The target is an SCP domain-containing protein from Bacillota, possibly a single domain of it: MTMLISLSSISAFAAAGTAPTVNSSYEERVVQLVNIERQKNGLPSLHLDRAISDVAGTKSRDMAVNNYFAHYSPTYGMASDMLLKFGITWSTWGENIASGQDTPEIVVSEWMHSPTHKANILSPNFTFIGVGYYVDSSGTPYWTQMFTSDEK

The starting minibinder: MSEEFKEKVEIMKEVLYQNGNISAVKAYLEKNPSKEAEEVVRVAVEELPSESARKAFEKALKELQ

The predicted pose of the binder on its target:
Amino acid sequence: MTMLISLSSISAFAAAGTAPTVNSSYEERVVQLVNIERQKNGLPSLHLDRAISDVAGTKSRDMAVNNYFAHYSPTYGMASDMLLKFGITWSTWGENIASGQDTPEIVVSEWMHSPTHKANILSPNFTFIGVGYYVDSSGTPYWTQMFTSDEK
Amino acid sequence: MSEEFKEKVEIMKEVLYQNGNISAVKAYLEKNPSKEAEEVVRVAVEELPSESARKAFEKALKELQ
């Protein structure tokens, strides 16, 4: 049995490496890990929403490109504003951000060991989640989770 | 305004930046039942740089009454 097929996947990464890219498998893995933590705590799973993930991805890119790490964007405002600007309404909202963690497992573990970030992940007030992953030209990863209430 | 009060306002603002859920504010006011704690929350909400967040928190605070 040979393992040569995985090298084709590496070539695909190289072809996309001239600009920082979204890694949708990492974004989906974060959601999966969040829902594992929620299940351990007796909470319903959050529903991945692609539109919210697009906003979260824009936030991660915004932080990377504009050299800041904060909930407030000089371009987009707070997450509450940014969601509305992109056509997403909410009754309430939440945001977790991170920079430097290389894998979904590391970033979710670190958020779960931070009381304020953990409180967002385990909030009963949210129904939807989106995740944005972006790696800047220096190789620094940025992560954003955005959460909204069950208002549709 | 005291330096200690200003520090409490900045800490509260960091909490408010993370989500629109009133529960952290409610817990703070329950643990610190004072006019100063109420003023910390009011000033932190007033100083938010976001109209949507400020309106949401003002509505939620009225509903706590």

All structures and binding outcomes here are predicted by computation, not measured in the laboratory.

## Mutant 1

In silico, the affinity of a binder carrying Gly20Lys, Leu48Arg, Ser52Thr and Ala53Leu falls far below that of the starting sequence. Binder Gly20 originally hydrogen-bonds through its backbone to target Thr92 and Trp93, while Leu48 and Ala53 rest against target Met78. Larger side chains may crowd these sites, but the mutant cannot be placed reliably on the target.

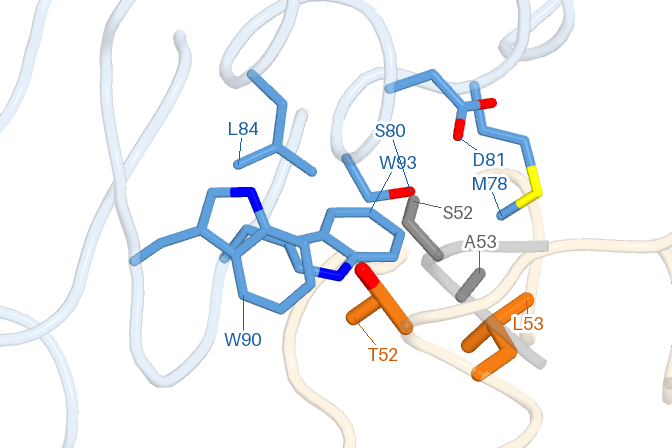
Ser52Thr and Ala53Leu overlaid on the starting pose, with old side chains gray, new ones orange, and target residues, including Met78 and Trp90, blue. The close-ups each come from a single predicted structure, whose polar contacts are dashed; some don't hold up in repeat predictions, and the text doesn't count them.

## Mutant 2

Gly20Tyr, Asn21Phe, Leu48Phe and Pro49Leu together: a large predicted impairment. Phenylalanine cannot reproduce the side-chain hydrogen bonds from binder Asn21 to target Thr92, Ser123 and Asn125. That may contribute, though there is no dependable complex to inspect.

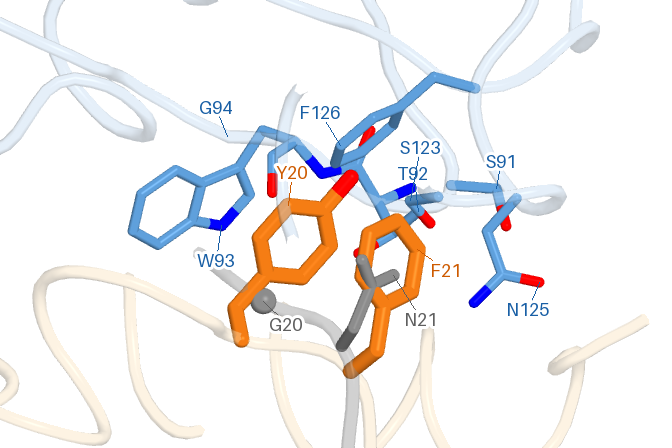
Gly20Tyr and Asn21Phe overlaid on the starting pose near target Thr92, Trp93 and Asn125.

## Mutant 3

Combining Leu16Phe, Asn19Leu, Leu48His and Ser50Tyr is predicted to hurt binding badly. Leucine lacks the amide that links binder Asn19 to target Asn120, and tyrosine may fit poorly where binder Ser50 meets target Ser80 and Asp81. The new contacts remain uncertain.

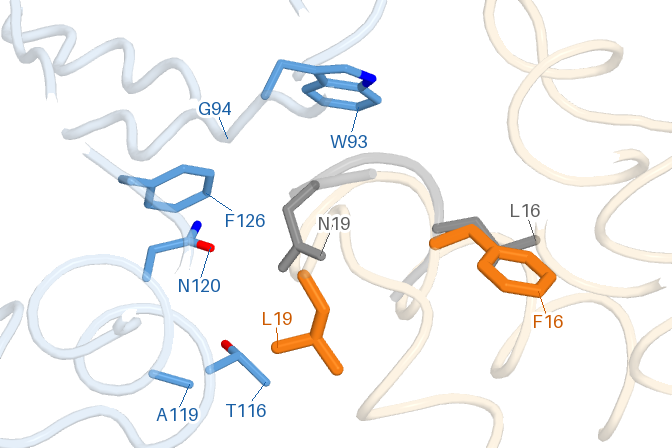
Asn19Leu and Leu16Phe overlaid on the starting pose near target Trp93 and Asn120.

## Mutant 4

Relative to the starting sequence, Pro49Val, Ser50Trp, Ser52Glu and Ala53Tyr greatly weaken the modelled association. Both binder serines originally hydrogen-bond to target Ser80 and Asp81. Added bulk and a negative charge near that aspartate are plausible liabilities, although no trustworthy arrangement emerges.

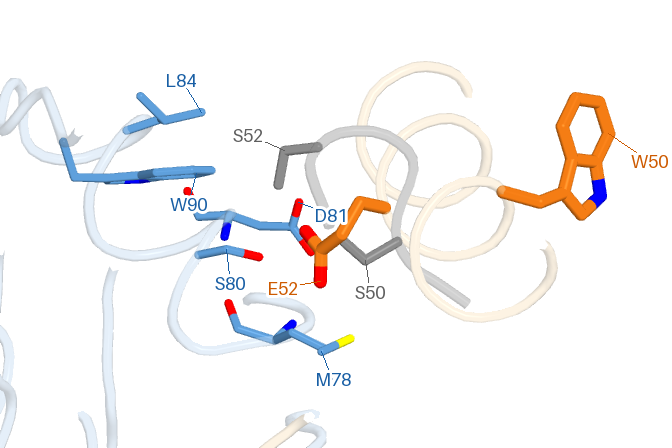
Ser52Glu and Ser50Trp overlaid on the starting pose near target Ser80 and Asp81.

## Mutant 5

If we introduce Asn19Ser and Ser52Ala, we see much tighter predicted binding. Binder Ser19 keeps the hydrogen bond to target Asn120, and neighbouring Gln18 gains a bond to target Asn96 and packing against Thr116. Binder Ala52 gives up bonds to target Ser80 and Asp81 but stays against Trp90; binder Ser50 also releases target Ser80.

The shorter residue 19 may let Gln18 settle, and alanine may suit the tryptophan ring, but neither edit is tested alone. Both carry forward into the parent sequence, the design on which further edits are made.

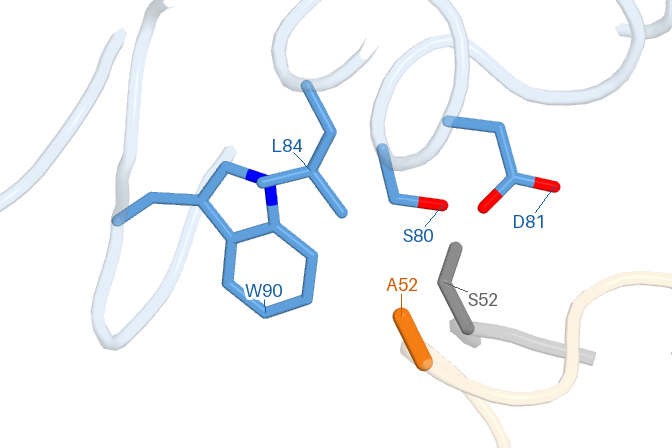
Ser52Ala beside target Ser80, Asp81 and Trp90.

## Mutant 6

With Lys8Met, Gln18Ala, Ser19Gln and Ala52Glu, computed affinity drops far below that of the parent sequence. Binder Ala18 retains its backbone bonds but loses the side-chain bonds to target Asn96 and Thr116, and Gln19 only grazes target Asn120. Unedited binder Asn21 loses its side-chain bonds too, suggesting that the disturbance spreads along the loop.

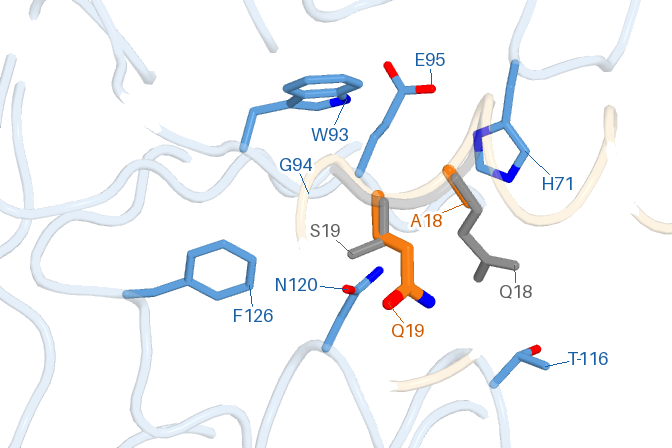
Gln18Ala and Ser19Gln beside target Glu95, Thr116 and Asn120.

## Mutant 7

Asn21Asp, Ser23Asp, Ala24Val and Lys31Glu together: a predicted improvement. Binder Asp21 keeps hydrogen bonds to target Ser123 and Asn125, while losing the side-chain bond to Thr92 and contact with Phe126. In the binder's second helix, Asp23 adds a bond to target Asn125; Val24 and Glu31 make no lasting contact. Carboxylates may suit this target loop's hydrogen-bond donors, though the credit cannot be divided. All four edits join the parent sequence.

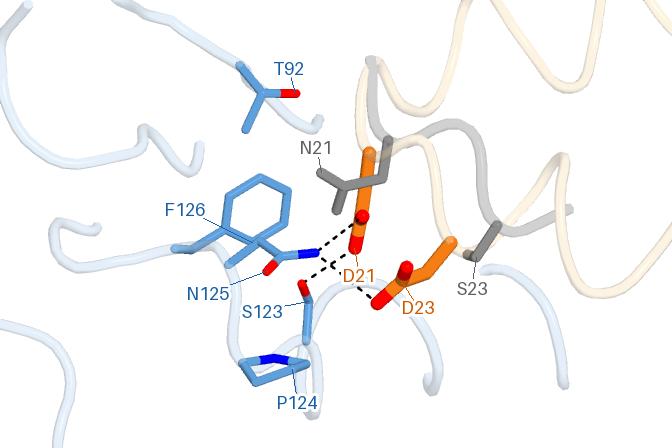
Asn21Asp and Ser23Asp beside target Ser123 and Asn125.

## Mutant 8

The combination of Leu16Phe, Ser19Thr, Asp21Asn and Ala52Leu is expected to hurt binding. Binder Thr19 bonds to the backbone of target Trp93 instead of to Asn120. Binder Gln18 loses target Asn96, and Leu48 leaves target Met78. These losses apparently outweigh the restored contacts of binder Asn21 and the reach of Leu52 to target Leu84.

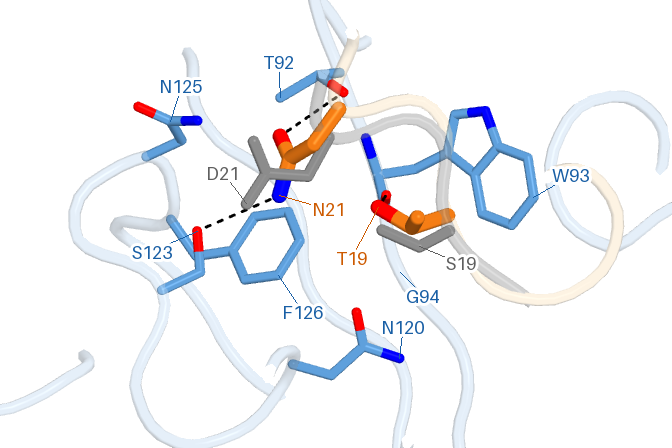
Asp21Asn and Ser19Thr beside target Thr92, Trp93 and Asn120.

## Mutant 9

Relative to the parent sequence, Gln18His, Asp21Glu, Ala52Glu and Ala56Lys sharply weaken the predicted association. Binder His18 gains a hydrogen bond to target His71 but loses Asn96, and binder Glu21 loses the backbone bond to target Thr92. Binder Lys56 leaves target Trp90 for Ser91 and Thr92. Long, charged residues may be poor substitutes for the alanines beside that ring.

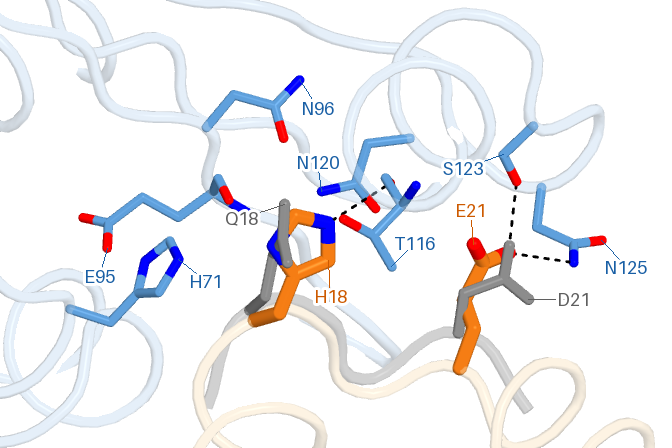
Gln18His and Asp21Glu beside target His71, Asn96 and Asn125.

## Mutant 10

Introducing Gly20Thr and Asp23Leu gives much looser modelled binding. Binder Thr20 adds contacts with target Trp93 but loses the backbone bond to Thr92, while binder Gln18 loses target Asn96. Binder Leu23 trades the bond to target Asn125 for contact with Pro124. Glycine may permit a loop shape that larger residues distort.

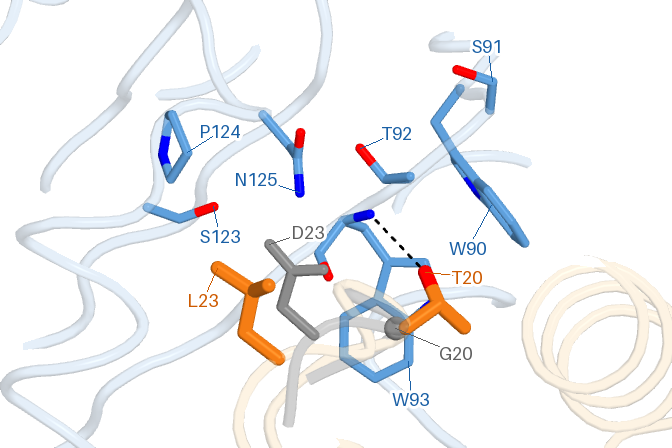
Gly20Thr and Asp23Leu beside target Thr92, Trp93 and Pro124.

## Mutant 11

In silico, the Gly20Trp, Ser50Lys, Ala52Asn and Ala56Leu mutant has far lower affinity than the parent sequence. Its placement is unresolved. Tryptophan probably crowds the binder's approach to target Thr92 and Trp93, and both alanines facing target Trp90 give way to larger residues.

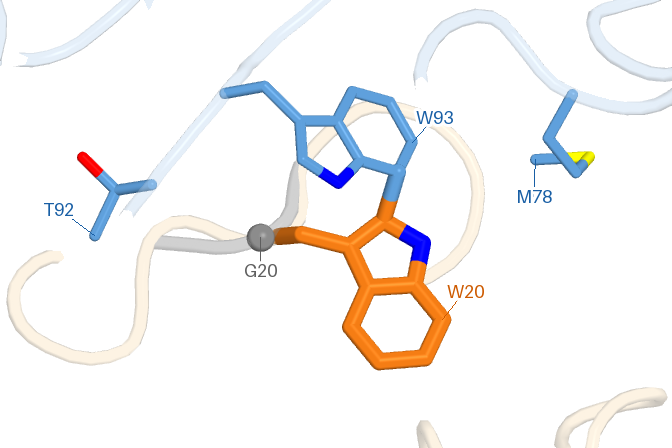
Gly20Trp beside target Met78, Thr92 and Trp93.

## Mutant 12

Leu16Val, Tyr17Phe, Asp23Pro and Pro49Leu together: a severe predicted impairment. In the parent sequence, Tyr17 lies against target His71 and Met78, Pro49 against target Tyr72 and Met78, and Asp23 bonds to target Asn125. Proline cannot supply that bond, but without a reliable complex the cause stays open.

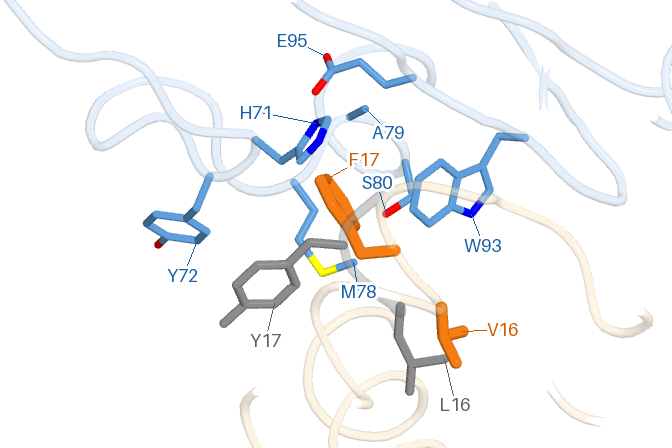
Tyr17Phe and Leu16Val overlaid on the parent pose near target His71, Met78 and Trp93.

## Mutant 13

The Gln18Glu and Asp21Asn pair is predicted to hurt binding. Binder Glu18 exchanges the bond to target Asn96 for one to His117, while binder Asn21 keeps its bonds and regains target Phe126. Glutamate lacks glutamine's donor group and brings negative charge near target Glu95, a possible cost, although the reversion at 21 may also matter.

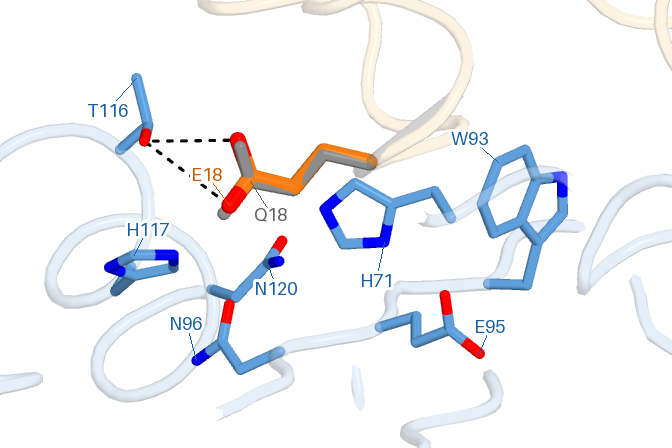
Gln18Glu beside target Glu95, Asn96 and His117.

## Mutant 14

Compared with the parent sequence, Tyr17Trp and Ser50Tyr greatly weaken the computed association. Both original binder residues touch target Met78, and Ser50 also bonds to target Asp81. Bulkier aromatics may overfill this region, though the model offers no dependable placement.

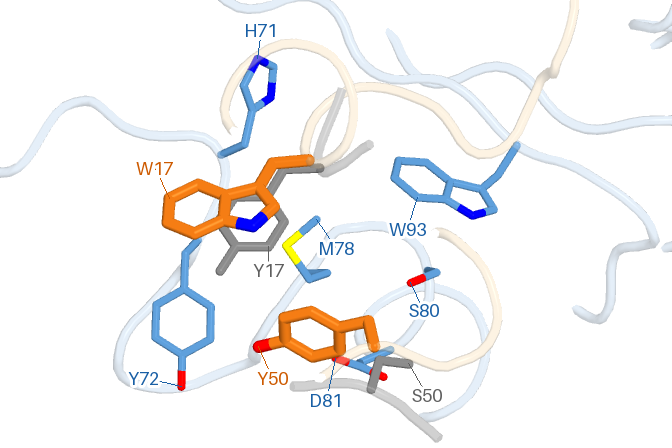
Tyr17Trp and Ser50Tyr beside target His71, Met78 and Asp81.

## Mutant 15

If we introduce Ser19His and Asp21Trp, predicted binding becomes much looser. Both new rings hydrogen-bond to target Asn120, but binder Trp21 merely rests against target Ser123 and Asn125, where aspartate forms bonds. Binder Gln18, Gly20 and Asp23 lose bonds to target Thr116, Thr92 and Asn125, respectively. Extra packing seems a poor exchange for this polar network.

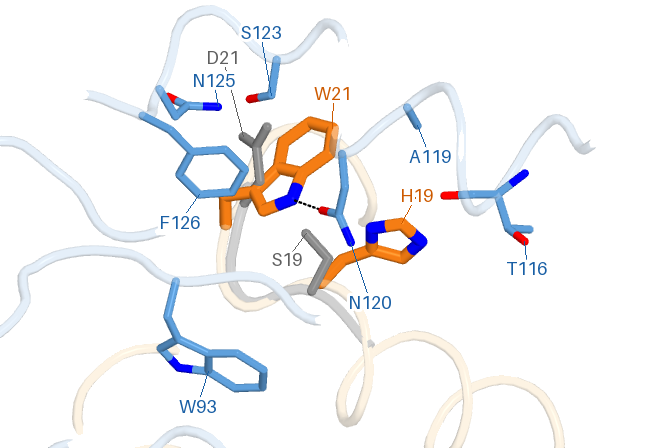
Asp21Trp and Ser19His beside target Thr116, Asn120 and Asn125.

## Mutant 16

With Leu16Met, Tyr17Leu, Asp23Leu and Ser50Tyr, computed affinity declines steeply from that of the parent sequence. Binder Leu17 still touches target His71 and Met78, but binder Tyr50 swaps the bond to target Asp81 for contact with Tyr72. Binder Gln18, Leu23 and Leu48 lose target Asn96, Asn125 and Met78, respectively. New packing from the binder's second helix apparently cannot compensate.

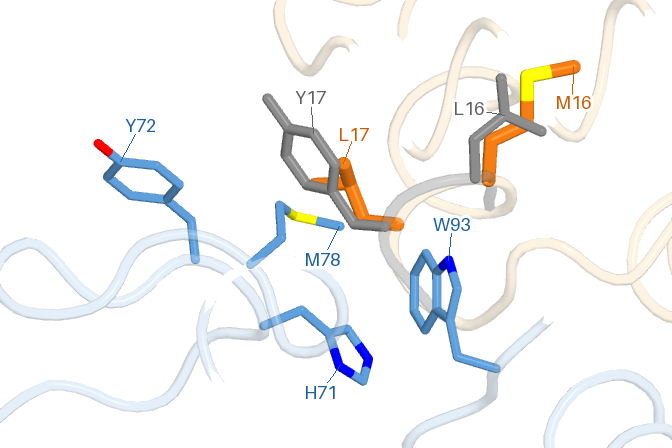
Tyr17Leu and Leu16Met beside target His71, Met78 and Trp93.

## Mutant 17

Ile11Ala, Ile22Pro, Val43Glu and Phe57Leu together: a predicted improvement. None of the replaced residues steadily touches the target, and of the new ones only Leu57 does, against target Trp93. Binder Ser19 adds a bond to that tryptophan's backbone, and Val24 meets target Thr116 and Ala119. Binder Asp23 and Ser50 lose target Asn125 and Met78, respectively. The helices may sit more favorably, perhaps helped by proline at the start of the second, but no edit is isolated. All four are kept.

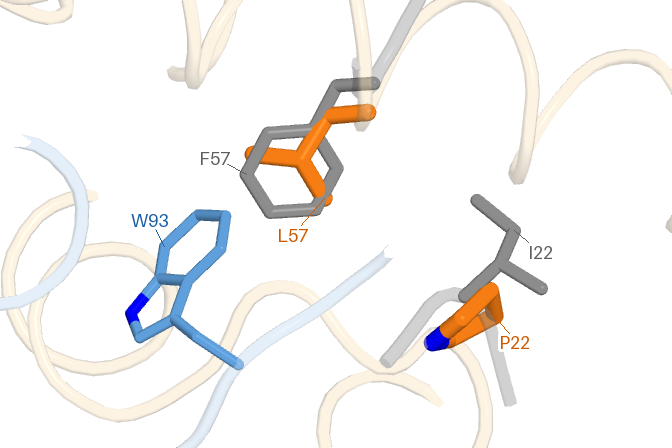
Phe57Leu and Ile22Pro with target Trp93.

## What the target wants

Mutant 17 is the best design overall, with predicted binding far better than the starting sequence: MSEEFKEKVEAMKEVLYQSGDPDVVKAYLEENPSKEAEEVVREAVEELPSEAARKALEKALKELQ

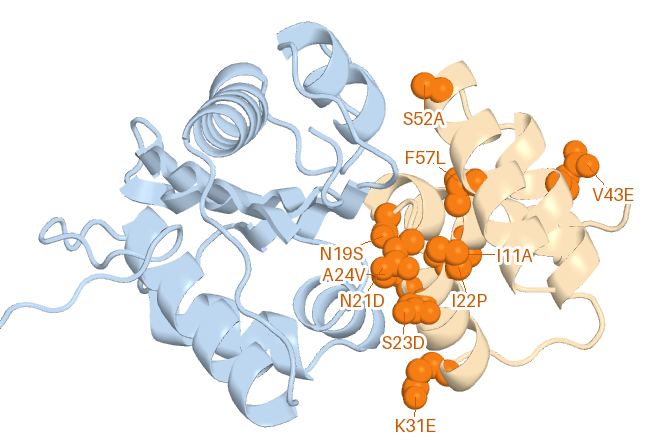
The final complex, with the target pale blue, the binder pale orange and side chains changed from the start as orange spheres.

The predictions favor a compact, polar segment at binder positions 18 to 21. Gln18 supplies an amide for target Asn96 and Thr116 and pairs its backbone with Glu95. Small Ser19 bridges target Asn120 and Trp93, Gly20 lies along the target strand at Thr92 and Trp93, and Asp21 bonds to target Ser123 and Asn125.

Around this segment, they favor nonpolar packing: binder Tyr17, Leu48, Pro49 and Ala53 around target Met78, Ala52 and Ala56 against target Trp90, Leu57 against target Trp93, and Val24 against the target helix bearing Thr116. Binder Ser50 offers a small hydroxyl to target Asp81.

They disfavor mutants that replace binder Gln18, add bulk at positions 19 to 21, 50 or 53, or put long or charged residues at 52 and 56. Because every mutant combines edits, these preferences for individual positions remain inferences.